# Mutating a nanobody against a DUF5666 domain protein

The target was a DUF5666 domain-containing protein from a Vulcanimicrobiota bacterium.

Target sequence: MFSSIVRPSLGALFLAATLAPGLASASTVSASLVPDGTYVVQVEAVKDAQHALVLLPNGMETPLTATGSASFAKVKPHQQLRVSIIAGKTPVLAVTRR

The site spanned strand residues Val40 to Ala45, Leu53, Leu55, Leu56, Gly59, Glu61, His78 and Gln80, along with loop residues including Ala24, Ser27, Pro57, Asn58 and Pro77. The binder was a 118-residue nanobody, numbered here sequentially along its chain.

Starting nanobody: EVQLVESGGGLVQAGGSLRLSCAASGSISSILLQRWYRQAPGKQRELVASISSNGMIYYVDSVKGRFTISRDNAENTLYLQMNSLKPEDTAVYYCWDRRVSGGLVDYWGQGTQVTVSS

Predicted structure:
Amino acid sequence: MFSSIVRPSLGALFLAATLAPGLASASTVSASLVPDGTYVVQVEAVKDAQHALVLLPNGMETPLTATGSASFAKVKPHQQLRVSIIAGKTPVLAVTRR
Amino acid sequence: EVQLVESGGGLVQAGGSLRLSCAASGSISSILLQRWYRQAPGKQRELVASISSNGMIYYVDSVKGRFTISRDNAENTLYLQMNSLKPEDTAVYYCWDRRVSGGLVDYWGQGTQVTVSS
Repeated sequence: MFSSIVRPSLGALFLAATLAPGLASASTVSASLVPDGTYVVQVEAVKDAQHALVLLPNGMETPLTATGSASFAKVKPHQQLRVSIIAGKTPVLAVTRR
Repeated sequence: EVQLVESGGGLVQAGGSLRLSCAASGSISSILLQRWYRQAPGKQRELVASISSNGMIYYVDSVKGRFTISRDNAENTLYLQMNSLKPEDTAVYYCWDRRVSGGLVDYWGQGTQVTVSS
């Protein structure tokens, strides 16, 4: 009863980086290092209502933490968001271009 | 199994042009992000350009205005048009993509050599 070939299609965990080549993970930046402001981002992954990984306009990725009334609960990968980043947190977000 | 296969590298004189291709297998609807990286001898691999599934594009400053990333969805192929090539652009160029499959999964191509002679 063996599957003769098992594809390595196991998804990388939400914050896991691919090891080969190992420097690709250097494209991730802490949200606390992102200047305060409003950004148009693409959603890469949603962990829960408060946490998502997004692509910034500068080609870097950052984990966001929603605060206040902001929520990722109805957000999906591929969507474009307008987010505020203030002191490393996201108190305001809205889906753009539905 | 997803495979990424680069082509279009070679030897070119400074000022010349090359177009790199990266043919991808698998469903294109699962692709979130595609990138070109390069690695010169003795240096770390560096990001060159990226294109997201909804069309966000980025270039590293050293290639802006000379390189163009694009995608042909009908051919499932990522391109890098490289114009006004310089000896400093000499490197192995790799395509990379990130897909959604229950989580995030990253795939790399094998690389294609670009050599720019002066």

Every structure and binding effect below was computed, not measured. Each round mutated the running best and was compared with it.

## Round 1: Y58N

With Y58N in CDR2, the nanobody was predicted to bind worse. Its Tyr58 had packed against the target's Asn58 and Gly59, and the variant had no reliable pose. Asparagine probably offered too little surface to replace the ring.

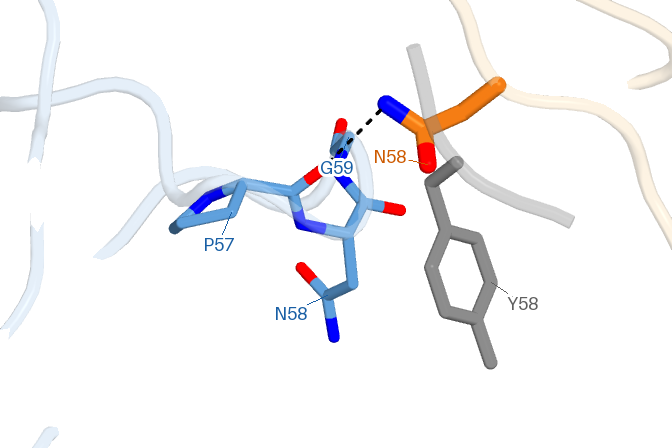
Y58N beside target Pro57, Asn58 and Gly59, with the old side chain gray, the new one orange and target residues blue. Only one of the repeated predictions is pictured each time, with dashes for its possible hydrogen bonds; a bond that most other predictions lack is treated as absent in the text.

## Round 2: Y58T and R98D

With Y58T and R98D, predicted binding was far poorer, and no convincing complex emerged. Threonine removed the ring again, while aspartate reversed the charge of CDR3's Arg98, which had formed a salt bridge with target Glu61. Either could have been responsible.

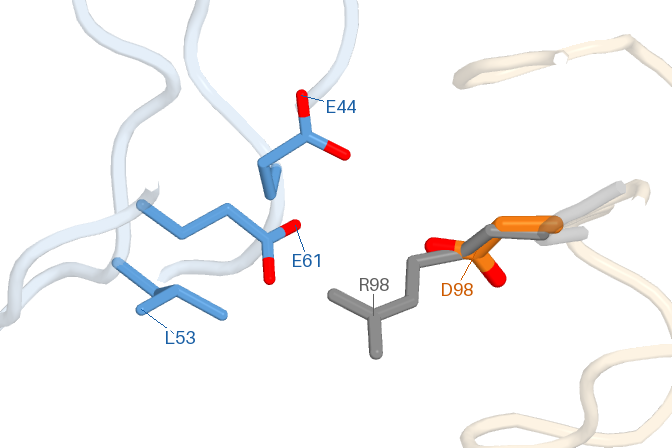
R98D laid onto the earlier pose, near target Glu44, Leu53 and Glu61.

## Round 3: R98K

The R98K variant looked like a far worse binder in the prediction. Lysine kept the positive charge, yet the pose became uncertain. Pairing with target Glu61 may have required arginine's longer reach and broad, hydrogen-bonding guanidinium group.

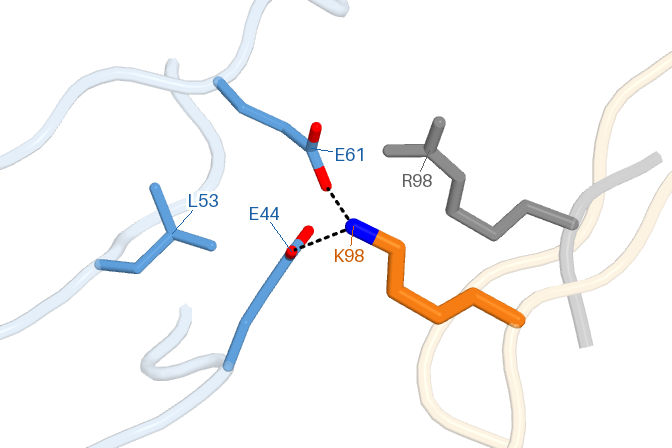
R98K near target Glu44, Leu53 and Glu61.

## Round 4: Y58K

Carrying Y58K, the nanobody was expected to bind far worse, and it could not be placed reliably. A flexible, charged chain was presumably a poor substitute for a flat ring against target Asn58 and Gly59.

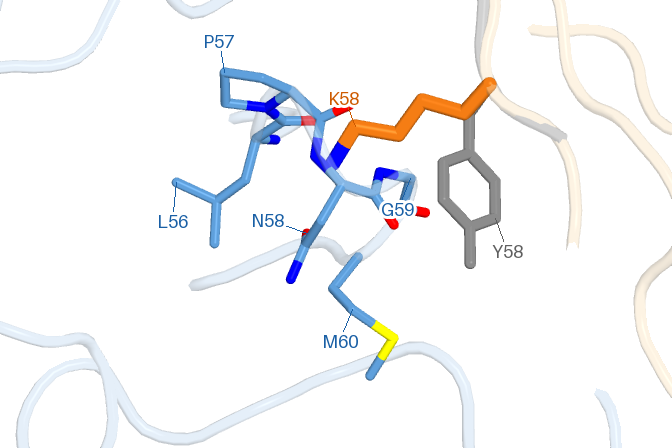
Y58K laid onto the earlier pose, beside target Leu56 through Met60.

## Round 5: I31H

Once I31H was made in CDR1, computed binding was better, and the variant became the running best. Both isoleucine and histidine only grazed target His78, so the local contact did not explain the gain.

The pose shifted, however. The nanobody's Arg98 gained a salt bridge to Glu44 and its framework Arg45 packed on Leu23, while its Leu32 left Pro77 and its Arg35 lost a hydrogen bond to Ser27.

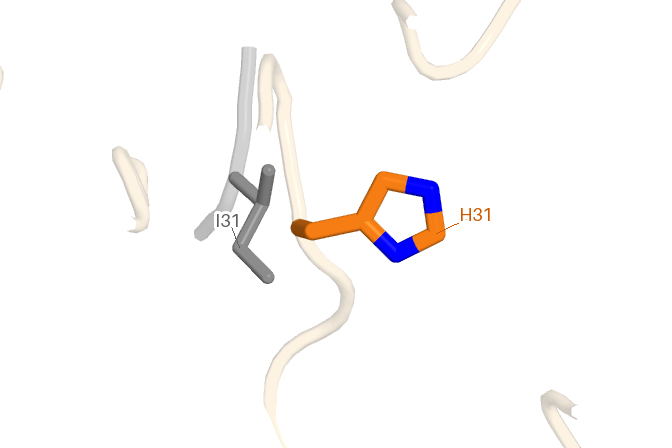
I31H, with no target residue close enough to draw.

## Round 6: R35E and G102Y

The R35E and G102Y variant was modelled as a far worse binder, with no dependable pose. CDR1's Arg35 had hydrogen-bonded to the backbone of target Gly59. Glutamate could not donate that bond and may have repelled nearby Glu61. CDR3's Gly102 had no steady contact, but a tyrosine there could have disturbed the loop.

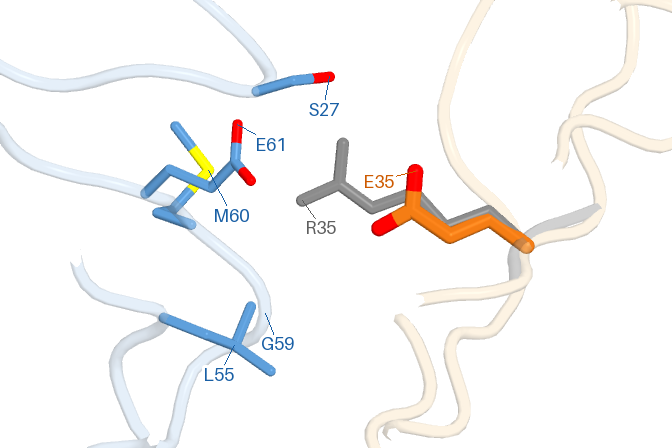
R35E laid onto the earlier pose, near target Ser27, Leu55, Gly59 and Glu61.

## Round 7: G102F and L104D

With G102F and L104D in CDR3, the nanobody was predicted to bind far worse, and its placement was unresolved. Leu104 had packed on target Ala45, so aspartate put a charge at a nonpolar contact close to Glu44. The ring replacing flexible Gly102 could also have contributed.

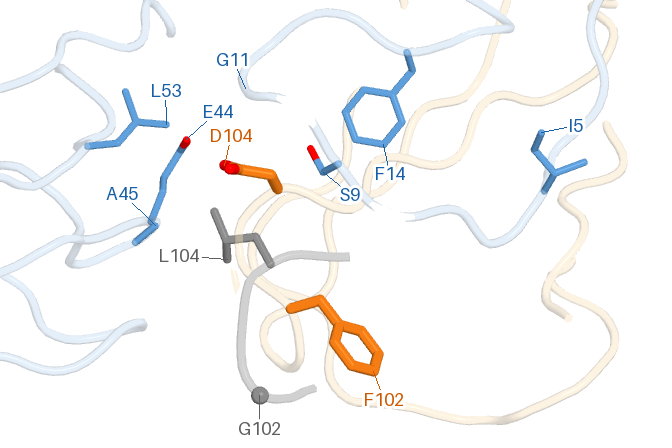
L104D and G102F, with target residues including Phe14, Glu44, Ala45 and Leu53.

## Round 8: V100G and G102K

After V100G and G102K, binding was expected to be poorer. The nanobody's Val100 had brushed target Pro77, whereas neither new residue made steady contact. The pose moved and Arg98 lost its salt bridge to target Glu44, perhaps because moving a glycine reshaped CDR3.

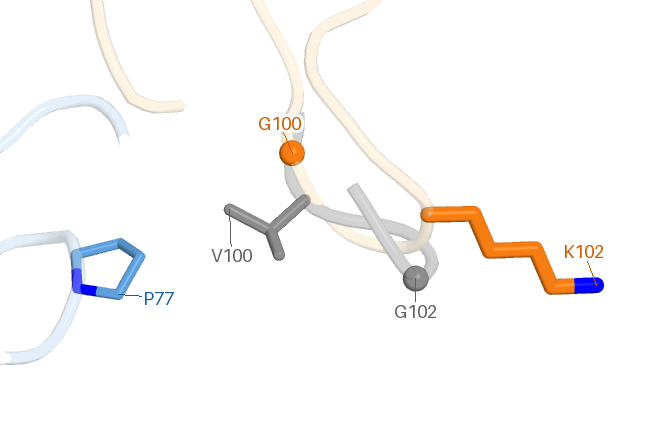
V100G and G102K, with target Pro77.

## Round 9: N54L and M56W

The N54L and M56W variant looked like a better binder in the model and became the running best. In CDR2, Leu54 gave up asparagine's hydrogen bonds to target Gln42 and the His78 backbone, and packed on Gln42 and Gln80. Trp56 kept methionine's contacts with Val41, Gln42 and Leu55 and extended to Val40, Leu56, Pro57 and Gln80.

As the pose adjusted, the nanobody's Arg35 formed a salt bridge with Glu61 and its Val100 packed on Pro77, while its Leu32 lost a backbone hydrogen bond to Gln42. Broader packing plausibly outweighed the lost bonds, though neither mutation was tested alone.

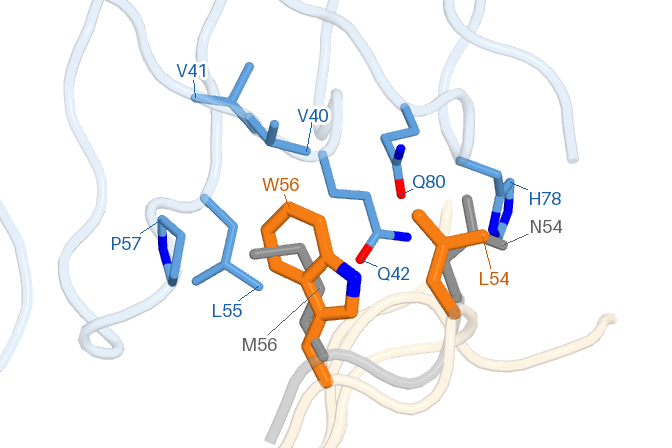
M56W and N54L among target Val40, Val41, Gln42, Leu55, Pro57, His78 and Gln80.

## Round 10: S30N and H31L

With S30N and H31L, the nanobody was computed to bind worse. Both CDR1 positions only skimmed target His78 before and after. The pose shifted, but the contacts offered no explanation.

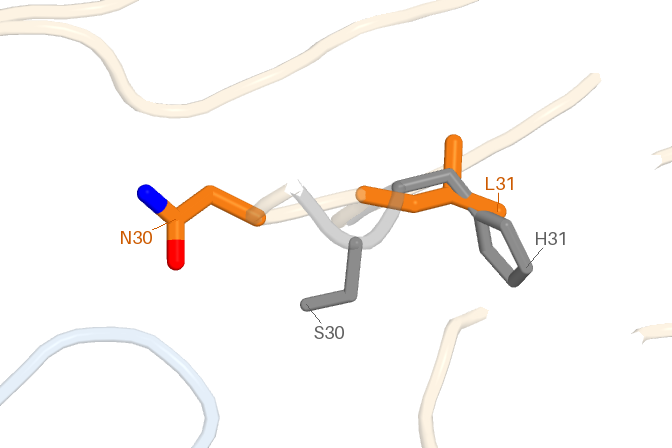
H31L and S30N, with the old binder laid onto the new pose and no target residue close enough to draw.

## Round 11: L32D and R98L

When L32D and R98L were made, predicted binding was far poorer, without a credible pose. CDR1's Leu32 had packed on target Glu44 and His78, and Arg98 had paired with Glu44 and Glu61. Adding a negative charge while removing a positive one probably suited this acidic patch badly.

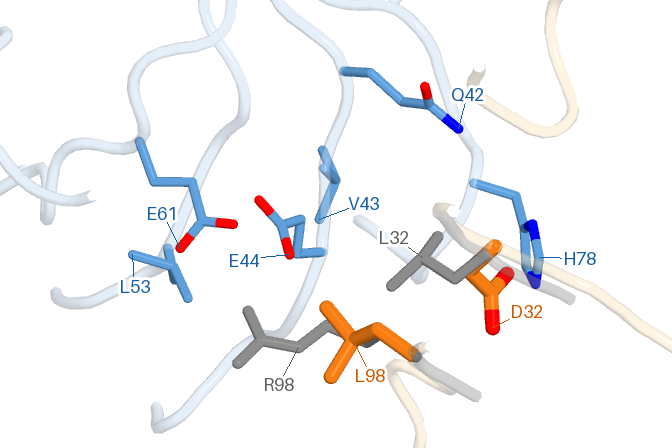
L32D and R98L laid onto the earlier pose, near target Gln42, Glu44, Glu61 and His78.

## Round 12: H31L and R99L

The H31L and R99L variant was predicted to be a better binder and took over as the running best. Position 31 still only grazed target His78, and position 99 in CDR3 had no steady contact either way. The pose shifted, and the nanobody's Ser30 gained a hydrogen bond to His78.

H31L had also appeared in round 10, so the differing outcomes may have reflected keeping Ser30, adding R99L, or both.

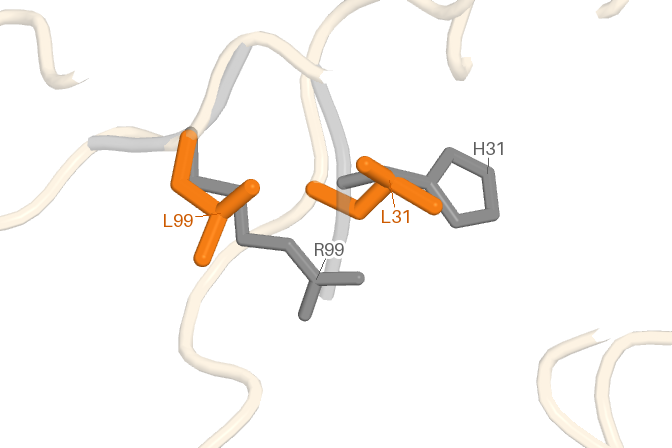
H31L and R99L, with the old binder laid onto the new pose and no target residue close enough to draw.

## Round 13: L32V and Y58H

With L32V and Y58H, the nanobody was expected to bind far worse. The shorter Val32 kept packing on target His78 and made a backbone hydrogen bond to Gln42, but lost Glu44. His58 retained tyrosine's packing and added a hydrogen bond to the backbone of target Asn58.

In the shifted pose, the nanobody's framework Gln44 packed on and hydrogen-bonded to Ala24, while its Ser30 lost the bond to His78. New hydrogen bonds were evidently not enough, and the contacts did not clearly account for so large a drop.

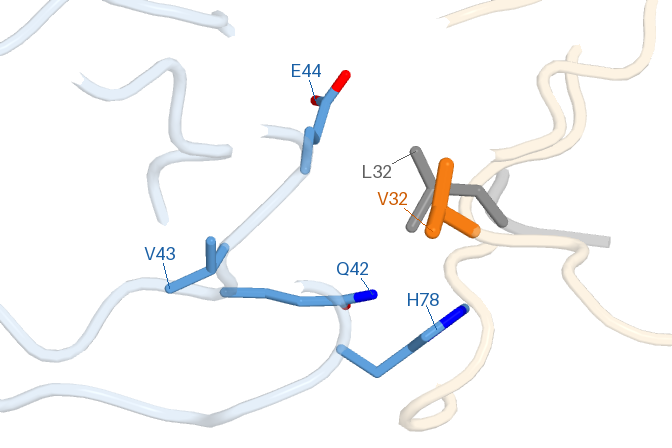
L32V near target Gln42, Val43, Glu44 and His78.

## Round 14: W56K and L104I

Following W56K and L104I, modelled binding was far poorer, and no trustworthy pose remained. Lysine was unlikely to cover the largely nonpolar patch under the nanobody's Trp56. Isoleucine also changed the branching of Leu104, which by then packed on target Glu44 and Ala45, so the cause was ambiguous.

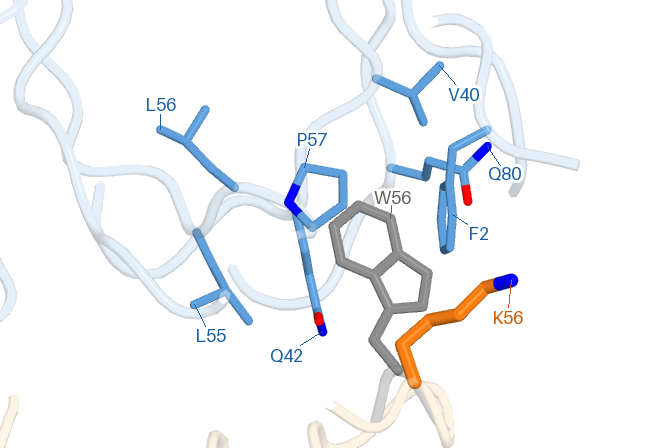
W56K laid onto the earlier pose, near target Val40, Gln42, Leu55, Pro57 and Gln80.

## Round 15: L31M and R98I

The L31M and R98I variant looked like a far worse binder in the prediction, with no settled placement. The nanobody's Leu31 had hardly met the target. Isoleucine's inability to form Arg98's salt bridges with target Glu44 and Glu61 seemed the likelier cause.

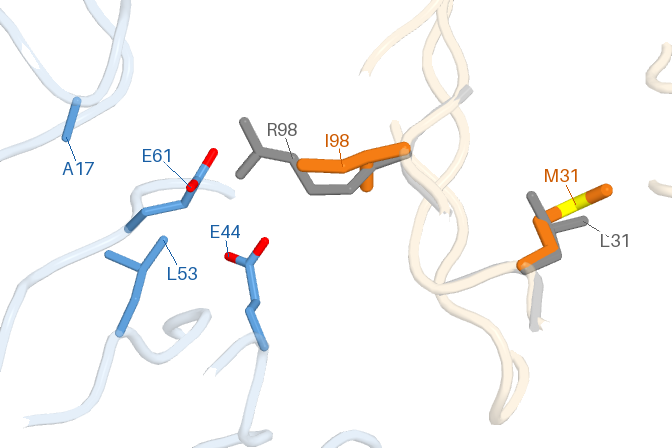
R98I and L31M laid onto the earlier pose, with target Ala17, Glu44, Leu53 and Glu61.

## Round 16: L33F

With L33F in CDR1, the nanobody was predicted to bind far worse. Leucine had packed on target Leu55, and phenylalanine also reached Glu44 and Glu61. The pose shifted, and the nanobody's Ser53 lost its hydrogen bond to His78. The larger ring may have crowded glutamates better served by charged partners.

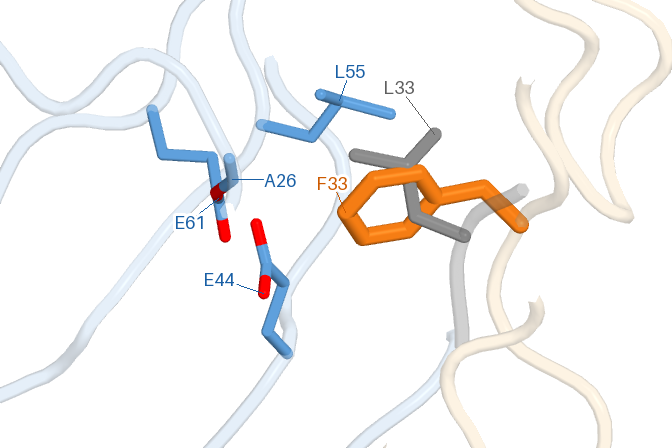
L33F among target Ala26, Glu44, Leu55 and Glu61.

## Round 17: L33I and L104F

Given L33I and L104F, computed binding was far poorer, and the pose was indeterminate. Both mutations stayed hydrophobic but changed shape, the first against target Leu55 and the second against Glu44 and Ala45. One or both contacts probably depended on leucine's particular fit.

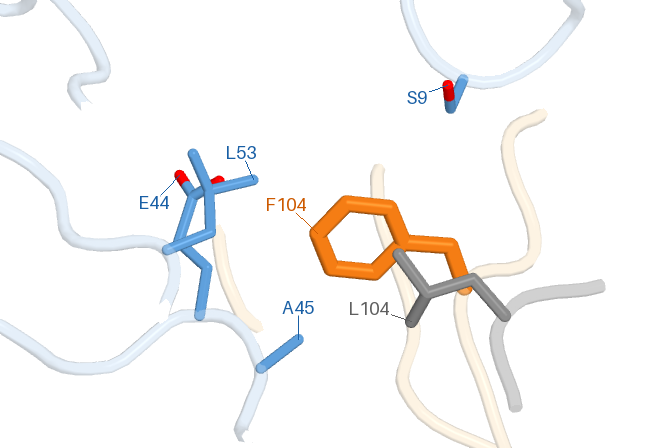
L104F near target Ser9, Glu44, Ala45 and Leu53.

## Round 18: S53L and R98K

The S53L and R98K variant was modelled as a far worse binder and lacked a reliable pose. Leucine removed the CDR2 hydroxyl at a position that had hydrogen-bonded to target Gln42 and His78. Since R98K alone had caused a large predicted drop, the cost of S53L remained unknown.

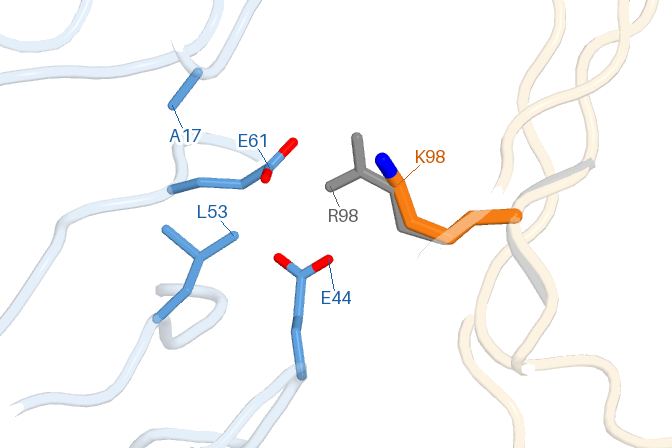
R98K laid onto the earlier pose, with target Ala17, Glu44, Leu53 and Glu61.

## Round 19: L32K and L104V

With L32K and L104V, the nanobody was expected to bind far worse, and no clear complex formed in the model. Lysine might have paired with target Glu44, but it replaced a leucine packed against Glu44 and His78. Valine shortened the side chain resting on Glu44 and Ala45. Their effects could not be separated.

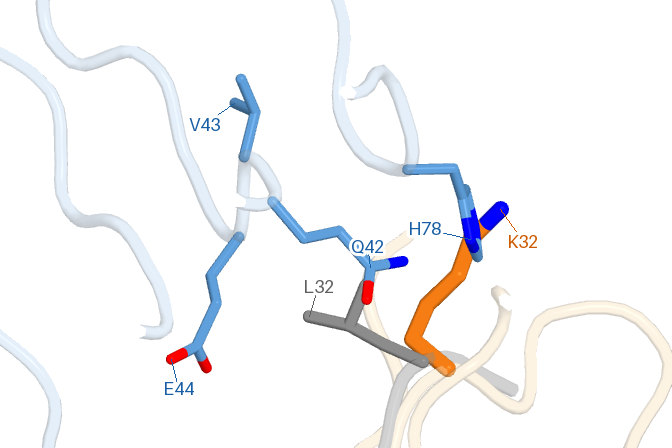
L32K laid onto the earlier pose, near target Gln42, Val43, Glu44 and His78.

## The final design

The best design came from round 12 and differed from the start by I31L, N54L, M56W and R99L. It was predicted to bind far better, with a confidently modelled interface.

Final nanobody: EVQLVESGGGLVQAGGSLRLSCAASGSISSLLLQRWYRQAPGKQRELVASISSLGWIYYVDSVKGRFTISRDNAENTLYLQMNSLKPEDTAVYYCWDRLVSGGLVDYWGQGTQVTVSS

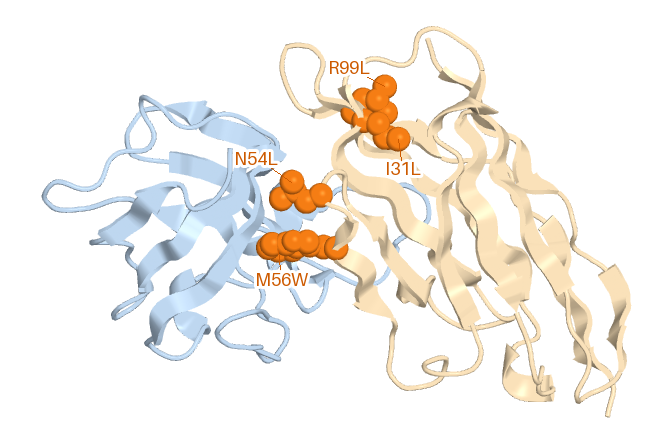
The final complex, with the target pale blue, the nanobody pale orange and side chains that differ from the start as orange spheres.

## What this target wants from a binder

The predictions favored arginines facing the target's acidic patch. The binder's Arg98 paired with Glu44 and Glu61, and even lysine did not substitute. Its Arg35 engaged Glu61, Ser27 and the Gly59 backbone.

In CDR2, they favored broad packing: Trp56 across the target's Val40–Gln42 and Leu55–Pro57 stretches, Leu54 on Gln42 and Gln80, and Tyr58 on Asn58 and Gly59. Small hydroxyl side chains at binder positions 30, 52 and 53 supplied hydrogen bonds to target Gln42 or His78.

They also favored keeping leucine at binder positions 32, 33 and 104, against target Glu44 and His78, Leu55, and Glu44 and Ala45 respectively, although most replacements came with a second mutation. Positions 31 and 99 made little contact and may have mattered through the pose.

The predictions argued against acidic residues near the target's glutamates, charges in place of packing side chains, and extra bulk at binder position 33, where touching more of the target came with much weaker predicted binding.